Mutational analysis of a minibinder against flagellar protein FlbD

The target is flagellar protein FlbD from an Armatimonadota bacterium.

Target sequence: MIKLTLFNDADVIVNADLIEFVERTPDTLVSLTTGKKVMVKESVEDVINKVISYRRLVAKNHRLFGPRGKNYSKTSVRGFGTWT

Starting binder sequence: SPASRDEAIAILKAQLRAKVRRELPASDADIEQVVNETVEEVRRERGPGSSLRRMYERVLRRVIARLRARLQ

Predicted starting complex, target first:
């Protein structure tokens, strides 16, 4: 879970595991795999850093031996942004 | 897939309405009307690539002023 800030200064708690796209429009738009979208004050870089920090916290809990598995999401899949 | 500019503006309008609703006892119909009108004015002034954050701030100031004038 990460906390982001709407333009109206309201906080929104986002499940980082559901983030699909983070776009610069030139403002930051966060799109979830559910179809929900939020416009936030944080930069794209800030959102990325918050996701990385969340992932590191999850890995520190020792239930996971670091990032899981192979890069199937990079290689298998979707064709978007994949270079083979 | 990436959002269109129109979709981003719809998201902006929702944030504007929520803020205005918290700040003023204007009706939902008045808030929606004034937000929609003011967003279209600022869109015409600013061009299509301009920051939505700056549009939000400019629109919010105008909407608050206009709705306050109506509530008197």
């Amino acid at each position: 879970m990460i906390k982001l800030t709407l333009f109206n200064d309201a906080d929104v708690i986002v499940n980082a595991d559901l983030i699909e796209f983070v776009e610069r429009t030139p403002d930051t738009l966060v799109s979830l795999t559910t179809g929900k979208k939020v416009m936030v004050k944080e930069s794209v870089e800030d959102v990325i850093n918050k996701v990385i920090s969340y992932r590191r916290l999850v890995a520190k809990n020792h239930r996971l031996f670091g990032p899981r598995g192979k890069n199937y999401s990079k290689t298998s899949v979707r064709g978007f942004g994949t270079w083979t | 897939s990436p959002a269109s500019r129109d979709e981003a503006i719809a998201i902006l309008k929702a944030q504007l309405r929520a803020k205005v609703r918290r700040e003023l006892p204007a009706s939902d119909a008045d808030i929606e009307q004034v937000v929609n009108e003011t967003v279209e004015e600022v869109r015409r002034e600013r061009g299509p690539g301009s920051s939505l954050r700056r549009m939000y701030e400019r629109v919010l100031r105008r909407v608050i002023a206009r709705l306050r004038a109506r509530l008197q």

All structures and binding effects described here are inferred by computation, and none has been measured.

(1) The first variant carries L12M in helix 1 of the binder, where the starting leucine rests against target F7. In the predictions, L12M appears to boost binding, and this variant becomes the reference, the best design so far and the basis for further mutations. M12 keeps the contact with target F7, and binder P2 gains one with target E23. The flexible, unbranched methionine may fit the aromatic ring more closely than leucine does.

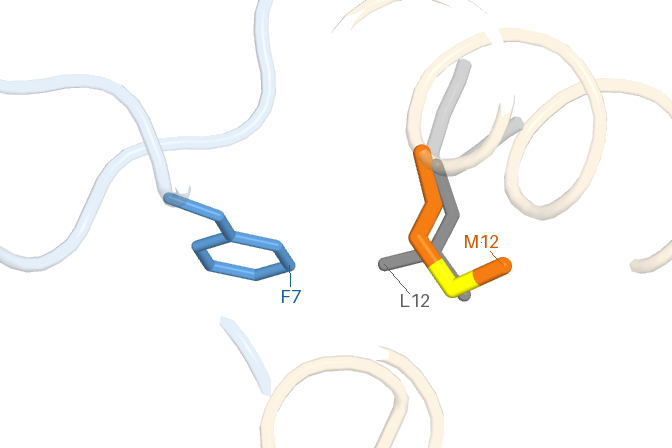
L12M beside target F7, with the old side chain in gray, the new one in orange and the target residue in blue. In every panel, a dashed line is a polar contact in that particular model; only those that persist from model to model count as bonds in the text.

(2) A8G removes a methyl group from helix 1 at a position that only grazes target M39. With A8G included, the binder is expected to outbind the reference, and the mutation is carried forward. G8 remains in marginal contact with target M39, while binder A3 loses its contact with target K37. No new interaction explains the gain, although the missing side chain may let the helix settle more comfortably against the target.

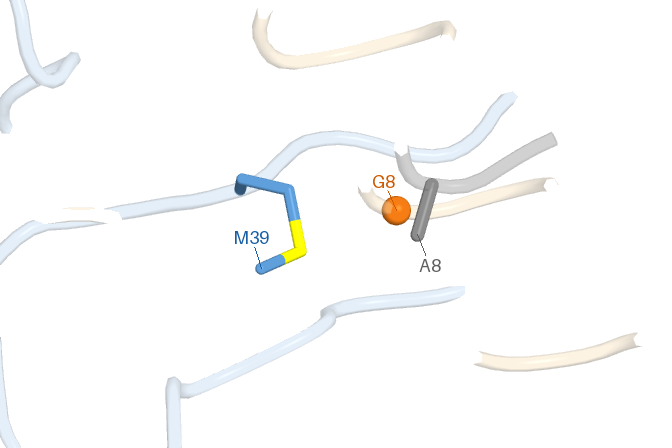
A8G beside target M39.

(3) S4Y and Q15T in helix 1 are combined with R53D in helix 3. S4 has no consistent partner, whereas Q15 contacts target L6 and forms backbone-mediated hydrogen bonds with target F7, N8 and M39. R53 lies against target F7 and the like-charged K41, with a backbone hydrogen bond to target D27. The computed result is a large regression from the reference, which is retained. The variant cannot be placed reliably on the target. Threonine may be too short for the glutamine's hydrogen bonds, and aspartate may be repelled by target D27, but the effects cannot be separated.

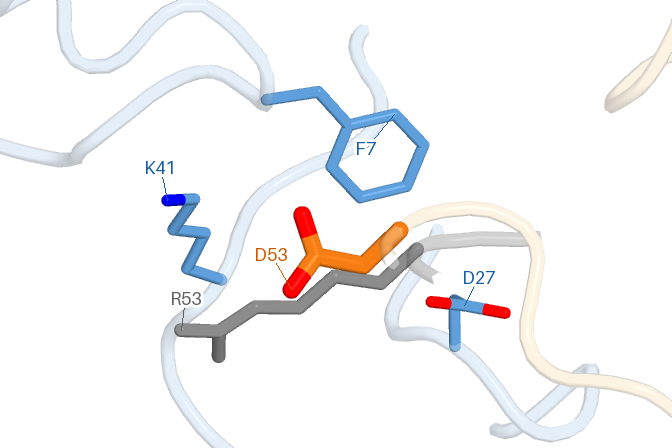
R53D with target F7, D27 and K41.

(4) This variant combines S4L, I11V and R53L. In the reference, binder S4 makes no lasting contact, I11 meets target K37 and M39, and R53 meets target F7, D27 and K41. Taken together, the mutations are a predicted gain for binding, and all three are kept. L4 reaches target E23, V11 sits against target L29, K37, V38 and M39, and L53 retains the arginine's partners without placing a positive charge beside target K41. Binder E7 gains a salt bridge to target K37 and a contact with target L29, though it also approaches the acidic target E23. Binder Q15 loses its links to target L6, F7 and N8. Broader nonpolar packing and relief of repulsion at position 53 plausibly outweigh these costs, but no single mutation can be credited.

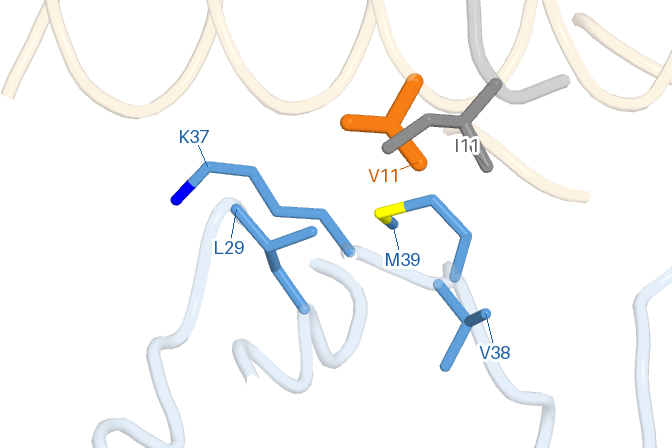
I11V with target L29, K37, V38 and M39.

(5) K19H replaces a helix 1 lysine that leans on target N8, a loop residue. Predicted affinity for the target is about the same, and the reference is unchanged. H19 only brushes target N8, which suggests that close packing by the lysine contributes little.

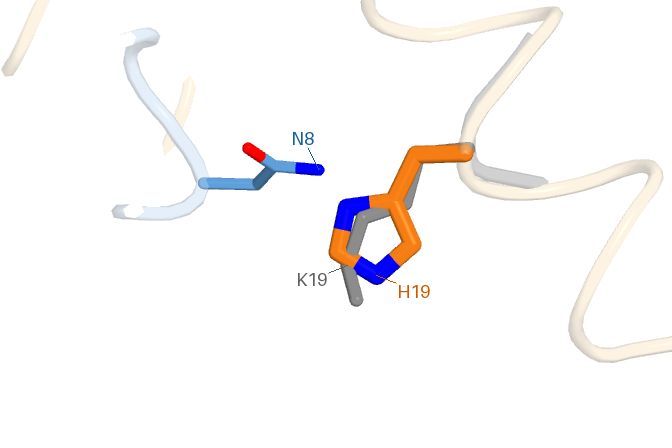
K19H beside target N8.

(6) M12F puts an aromatic ring in place of the methionine that contacts target F7. The calculations indicate that M12F strongly disfavors complex formation, so methionine stays. F12 still meets target F7, and binder L4 and R5 gain contacts with target T25, but binder L52 loses its packing against target F7, D27 and M39. The rigid, bulkier ring may shift the binder enough to pull that part of helix 3 away.

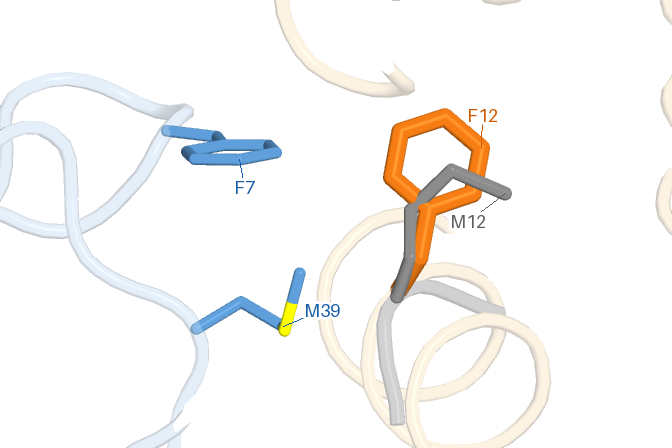
M12F with target F7 and M39.

(7) L52R alters the start of helix 3, where leucine nestles against target F7, D27 and M39 and shares a backbone hydrogen bond with that aspartate. In the predictions, L52R appears to compromise binding severely, and it is not adopted. No dependable binding arrangement emerges. Although target D27 offers an opposite charge, a long, charged side chain is probably a poor match for the nonpolar surface of target F7 and M39.

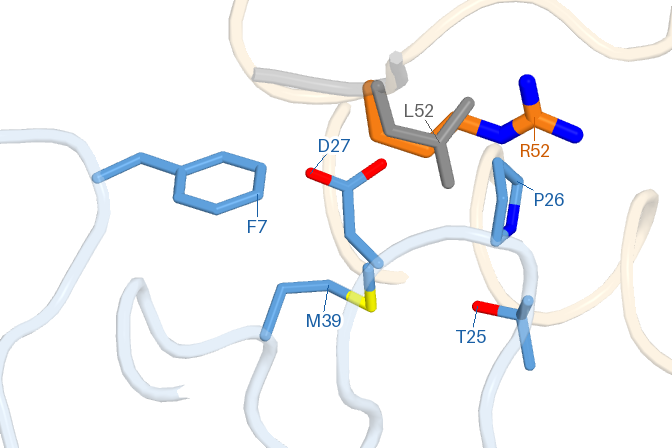
L52R with target F7, T25, P26, D27 and M39.

(8) L4A, R5K, V11F and L53F are introduced together. Binder L4 contacts target E23, R5 skims target T25 and P26, V11 fits against target L29 and K37 through M39, and L53 engages target F7, D27 and K41. With these mutations included, the binder is expected to fall far short of the reference, and none is kept. Its position on the target is uncertain. Phenylalanine may be too large for the space that valine occupies against the target's strands, though the other mutations could also contribute.

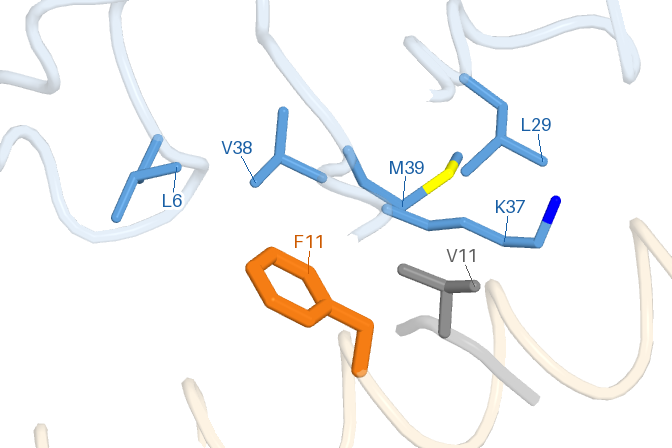
V11F with target L6, L29, K37, V38 and M39.

(9) L52V shortens the helix 3 side chain that meets target F7, D27 and M39. The modelled outcome is a regression from the reference, so leucine remains. V52 keeps the same partners and the backbone hydrogen bond, so the contacts alone do not explain the decline. Valine may fill the site less completely, and its beta-branched shape is generally less suited to a helix.

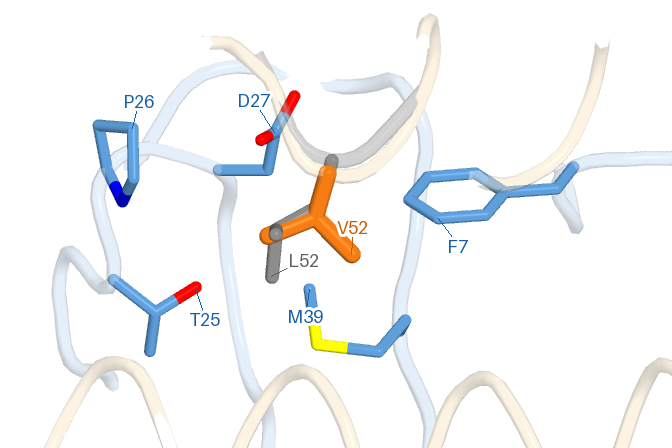
L52V with target F7, T25, P26, D27 and M39.

(10) S51E, L52R and L53M span the junction between a binder loop and helix 3. All three original residues hydrogen-bond with target D27, and the leucines together cover target F7, M39 and K41. On balance, the set is a large predicted loss for binding and is discarded. The complex has no well-defined geometry. L52R alone has a similar effect in variant 7 and could account for this one, while E51 might add repulsion from target D27.

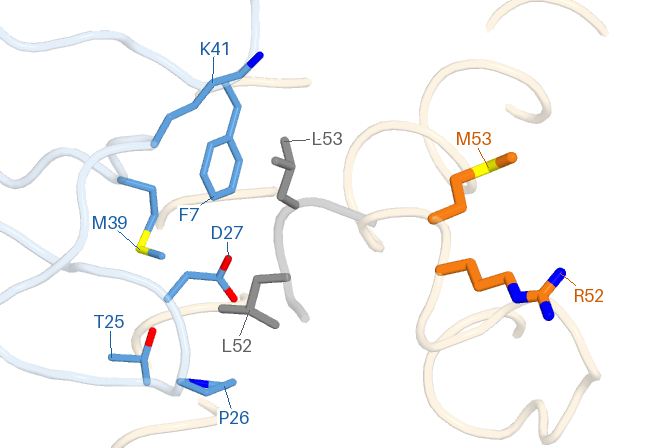
L52R and L53M laid onto the earlier design's pose, with target F7, T25, P26, D27, M39 and K41.

(11) R5E and G8L change two lightly engaged positions in helix 1, with R5 grazing target T25 and P26, and G8 grazing target T25, L29 and M39. Computed affinity for the target worsens, and the reference stands. E5 has no persistent partner, while L8 presses against target T25 and L29. Binder Q15 regains its links to target L6, F7 and N8, but binder L4 and E7 lose contact with target E23 and L29, respectively. Leucine may act as a wedge that tilts the helix, although its effect is not isolated from that of R5E.

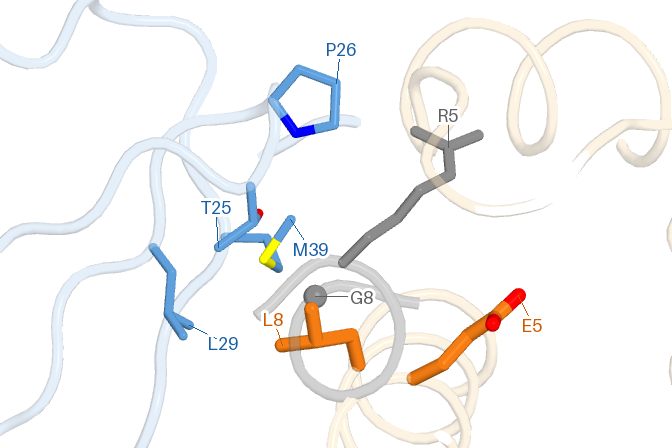
G8L and R5E with target T25, P26, L29 and M39.

(12) S51G, L52G and L53H replace the serine that bonds to target D27 and the leucines that cover target F7, M39 and K41. The calculations indicate that this combination strongly disfavors association, and it is not carried forward. No trustworthy placement is found. Loss of the nonpolar side chains is a likely cause, and consecutive glycines may also loosen the start of helix 3.

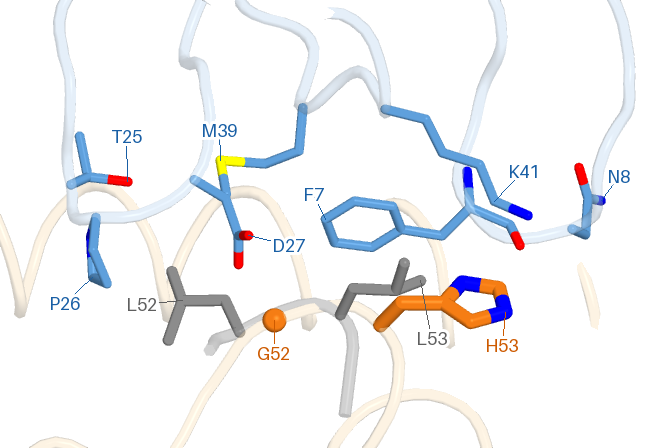
L52G and L53H with target F7, N8, T25, P26, D27, M39 and K41.

(13) G8E adds an acidic side chain where glycine lies just within reach of target T25, L29 and M39. In the models, G8E appears to weaken binding greatly, so glycine is retained. The binder adopts no reliable orientation. Glutamate probably brings both bulk and an unpaired charge into a tight, largely nonpolar space, consistent with the preference for glycine over alanine.

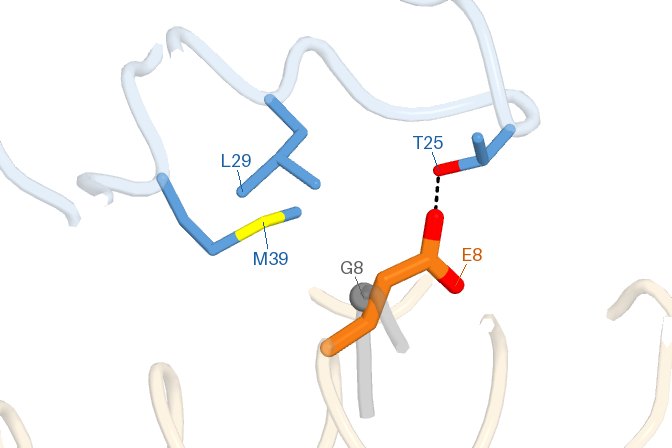
G8E with target T25, L29 and M39.

(14) R5L, Q15I and K19N all lie along helix 1. R5 lightly contacts target T25 and P26, Q15 rests on target M39 and hydrogen-bonds to its backbone, and K19 meets target N8. With this set included, the binder is expected to underperform the reference by a wide margin, and the set is dropped. The bound arrangement is unresolved. Isoleucine cannot form a side-chain hydrogen bond, so the result agrees with variant 3 in suggesting a role for Q15, though neither variant changes that residue alone.

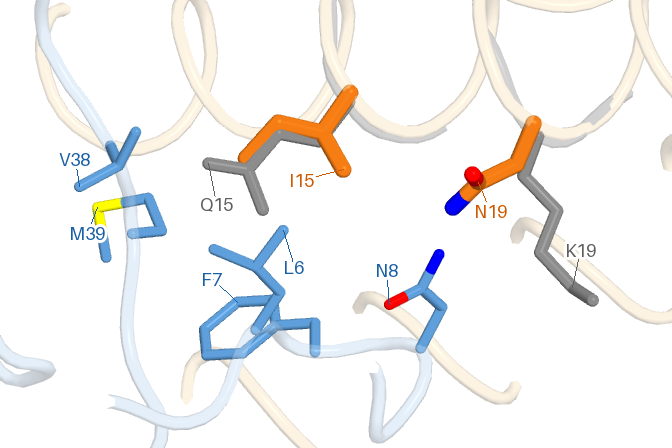
Q15I and K19N laid onto the earlier design's pose, with target L6, F7, N8, V38 and M39.

(15) This variant combines P25G, L52V and L53H. Binder P25 is a loop residue without a regular target partner, while both leucines contact target F7 and form backbone hydrogen bonds with target D27. The prediction is a steep regression from the reference, which again stays in place. G25 remains unengaged. V52 keeps target D27 and M39 but loses F7, and H53 keeps target F7 and K41 but loses the bond to D27. The decline exceeds that of L52V alone, suggesting an added cost from the more polar histidine, a more flexible loop, or both.

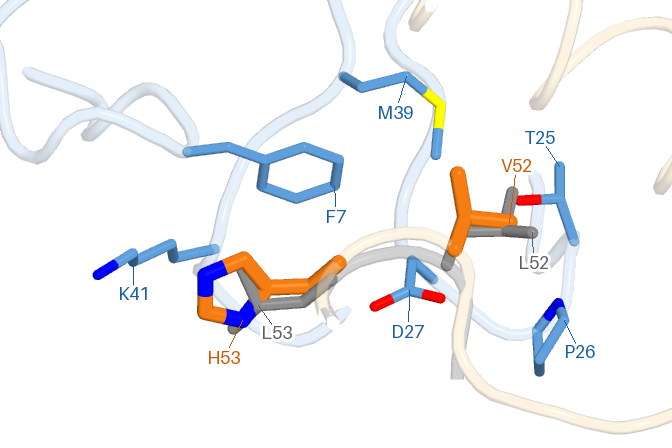
L52V and L53H with target F7, T25, P26, D27, M39 and K41.

(16) R5Y is paired with K19H in helix 1, where the arginine skims target T25 and P26 and the lysine contacts target N8. Overall, the pair is a predicted gain for binding, and both mutations enter the reference. Y5 lies against target P26 and H19 against target N8. Binder L4 adds a contact with target T25, while binder S51 loses its hydrogen bond to target D27. Because K19H alone is about neutral, R5Y is the likely source of the gain, in keeping with the tendency of aromatic rings to stack on proline.

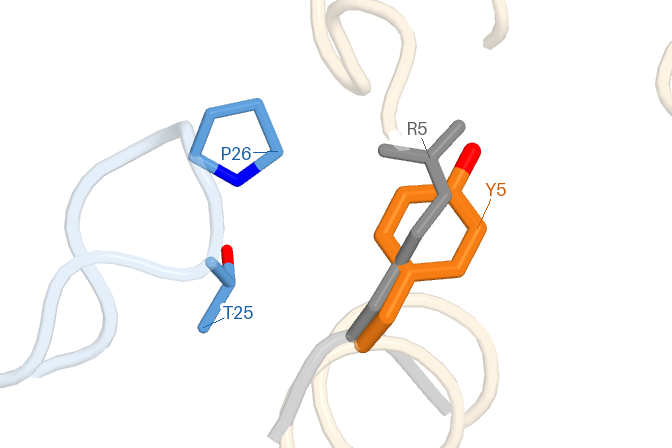
R5Y with target T25 and P26.

(17) A10R in helix 1 accompanies R58E, L60H and V63A in helix 3, and none of the original residues has a sustained target contact. Predicted affinity for the target improves, and all four mutations are kept. R10 just reaches target K37, and the other three positions remain outside the interface. Binder E7 loses its contact with target L29 but is no longer close to the like-charged target E23. Reduced repulsion or altered packing between the binder's helices may help, but the contacts give no clear explanation.

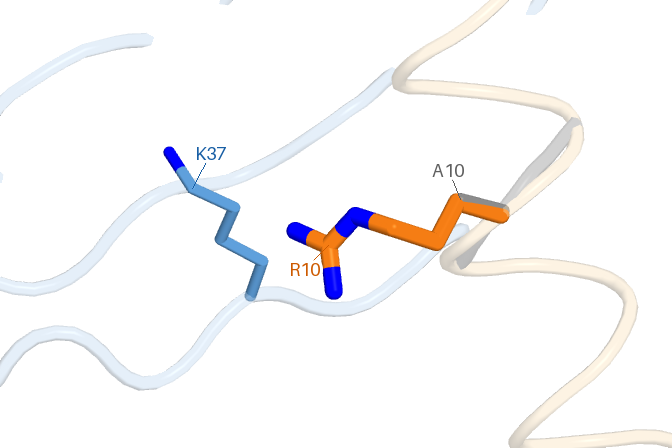
A10R beside target K37.

Variant 17 is the best design overall. It carries S4L, R5Y, A8G, A10R, I11V, L12M, K19H, R53L, R58E, L60H and V63A, has a confidently modelled interface, and is predicted to bind far better than the starting design.

Final binder sequence: SPALYDEGIRVMKAQLRAHVRRELPASDADIEQVVNETVEEVRRERGPGSSLLRMYEEVHRRAIARLRARLQ

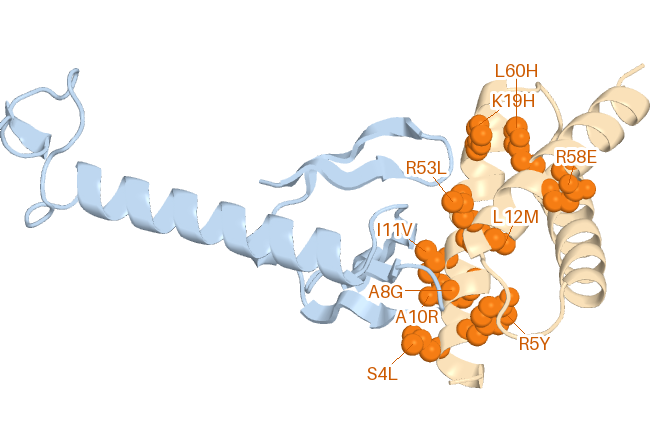
The final complex, with the target in pale blue, the binder in pale orange and side chains that differ from the start as orange spheres.

The predictions favor a binder that surrounds target F7 with largely nonpolar side chains: a flexible methionine at position 12, leucines at 52 and 53, and the unchanged Y56. L52 also covers target M39, and both leucines form backbone hydrogen bonds with target D27. Along helix 1, the favored design presents glycine at position 8 and a compact valine at 11 to the target's strands, flanked by a salt bridge from E7 to target K37 and a hydrogen bond from Q15 to the backbone of target M39. Leucine at position 4 meets target E23 and T25, and an aromatic ring at 5 meets target P26. Position 19, beside target N8, accepts lysine or histidine.

The clearest changes to avoid, each predicted to weaken binding on its own, are glutamate at binder position 8, phenylalanine at 12, and arginine or the shorter valine at 52. Combined mutations also argue, less directly, against a bulky residue at 8 or 11, replacement of Q15, and aspartate or histidine at 53.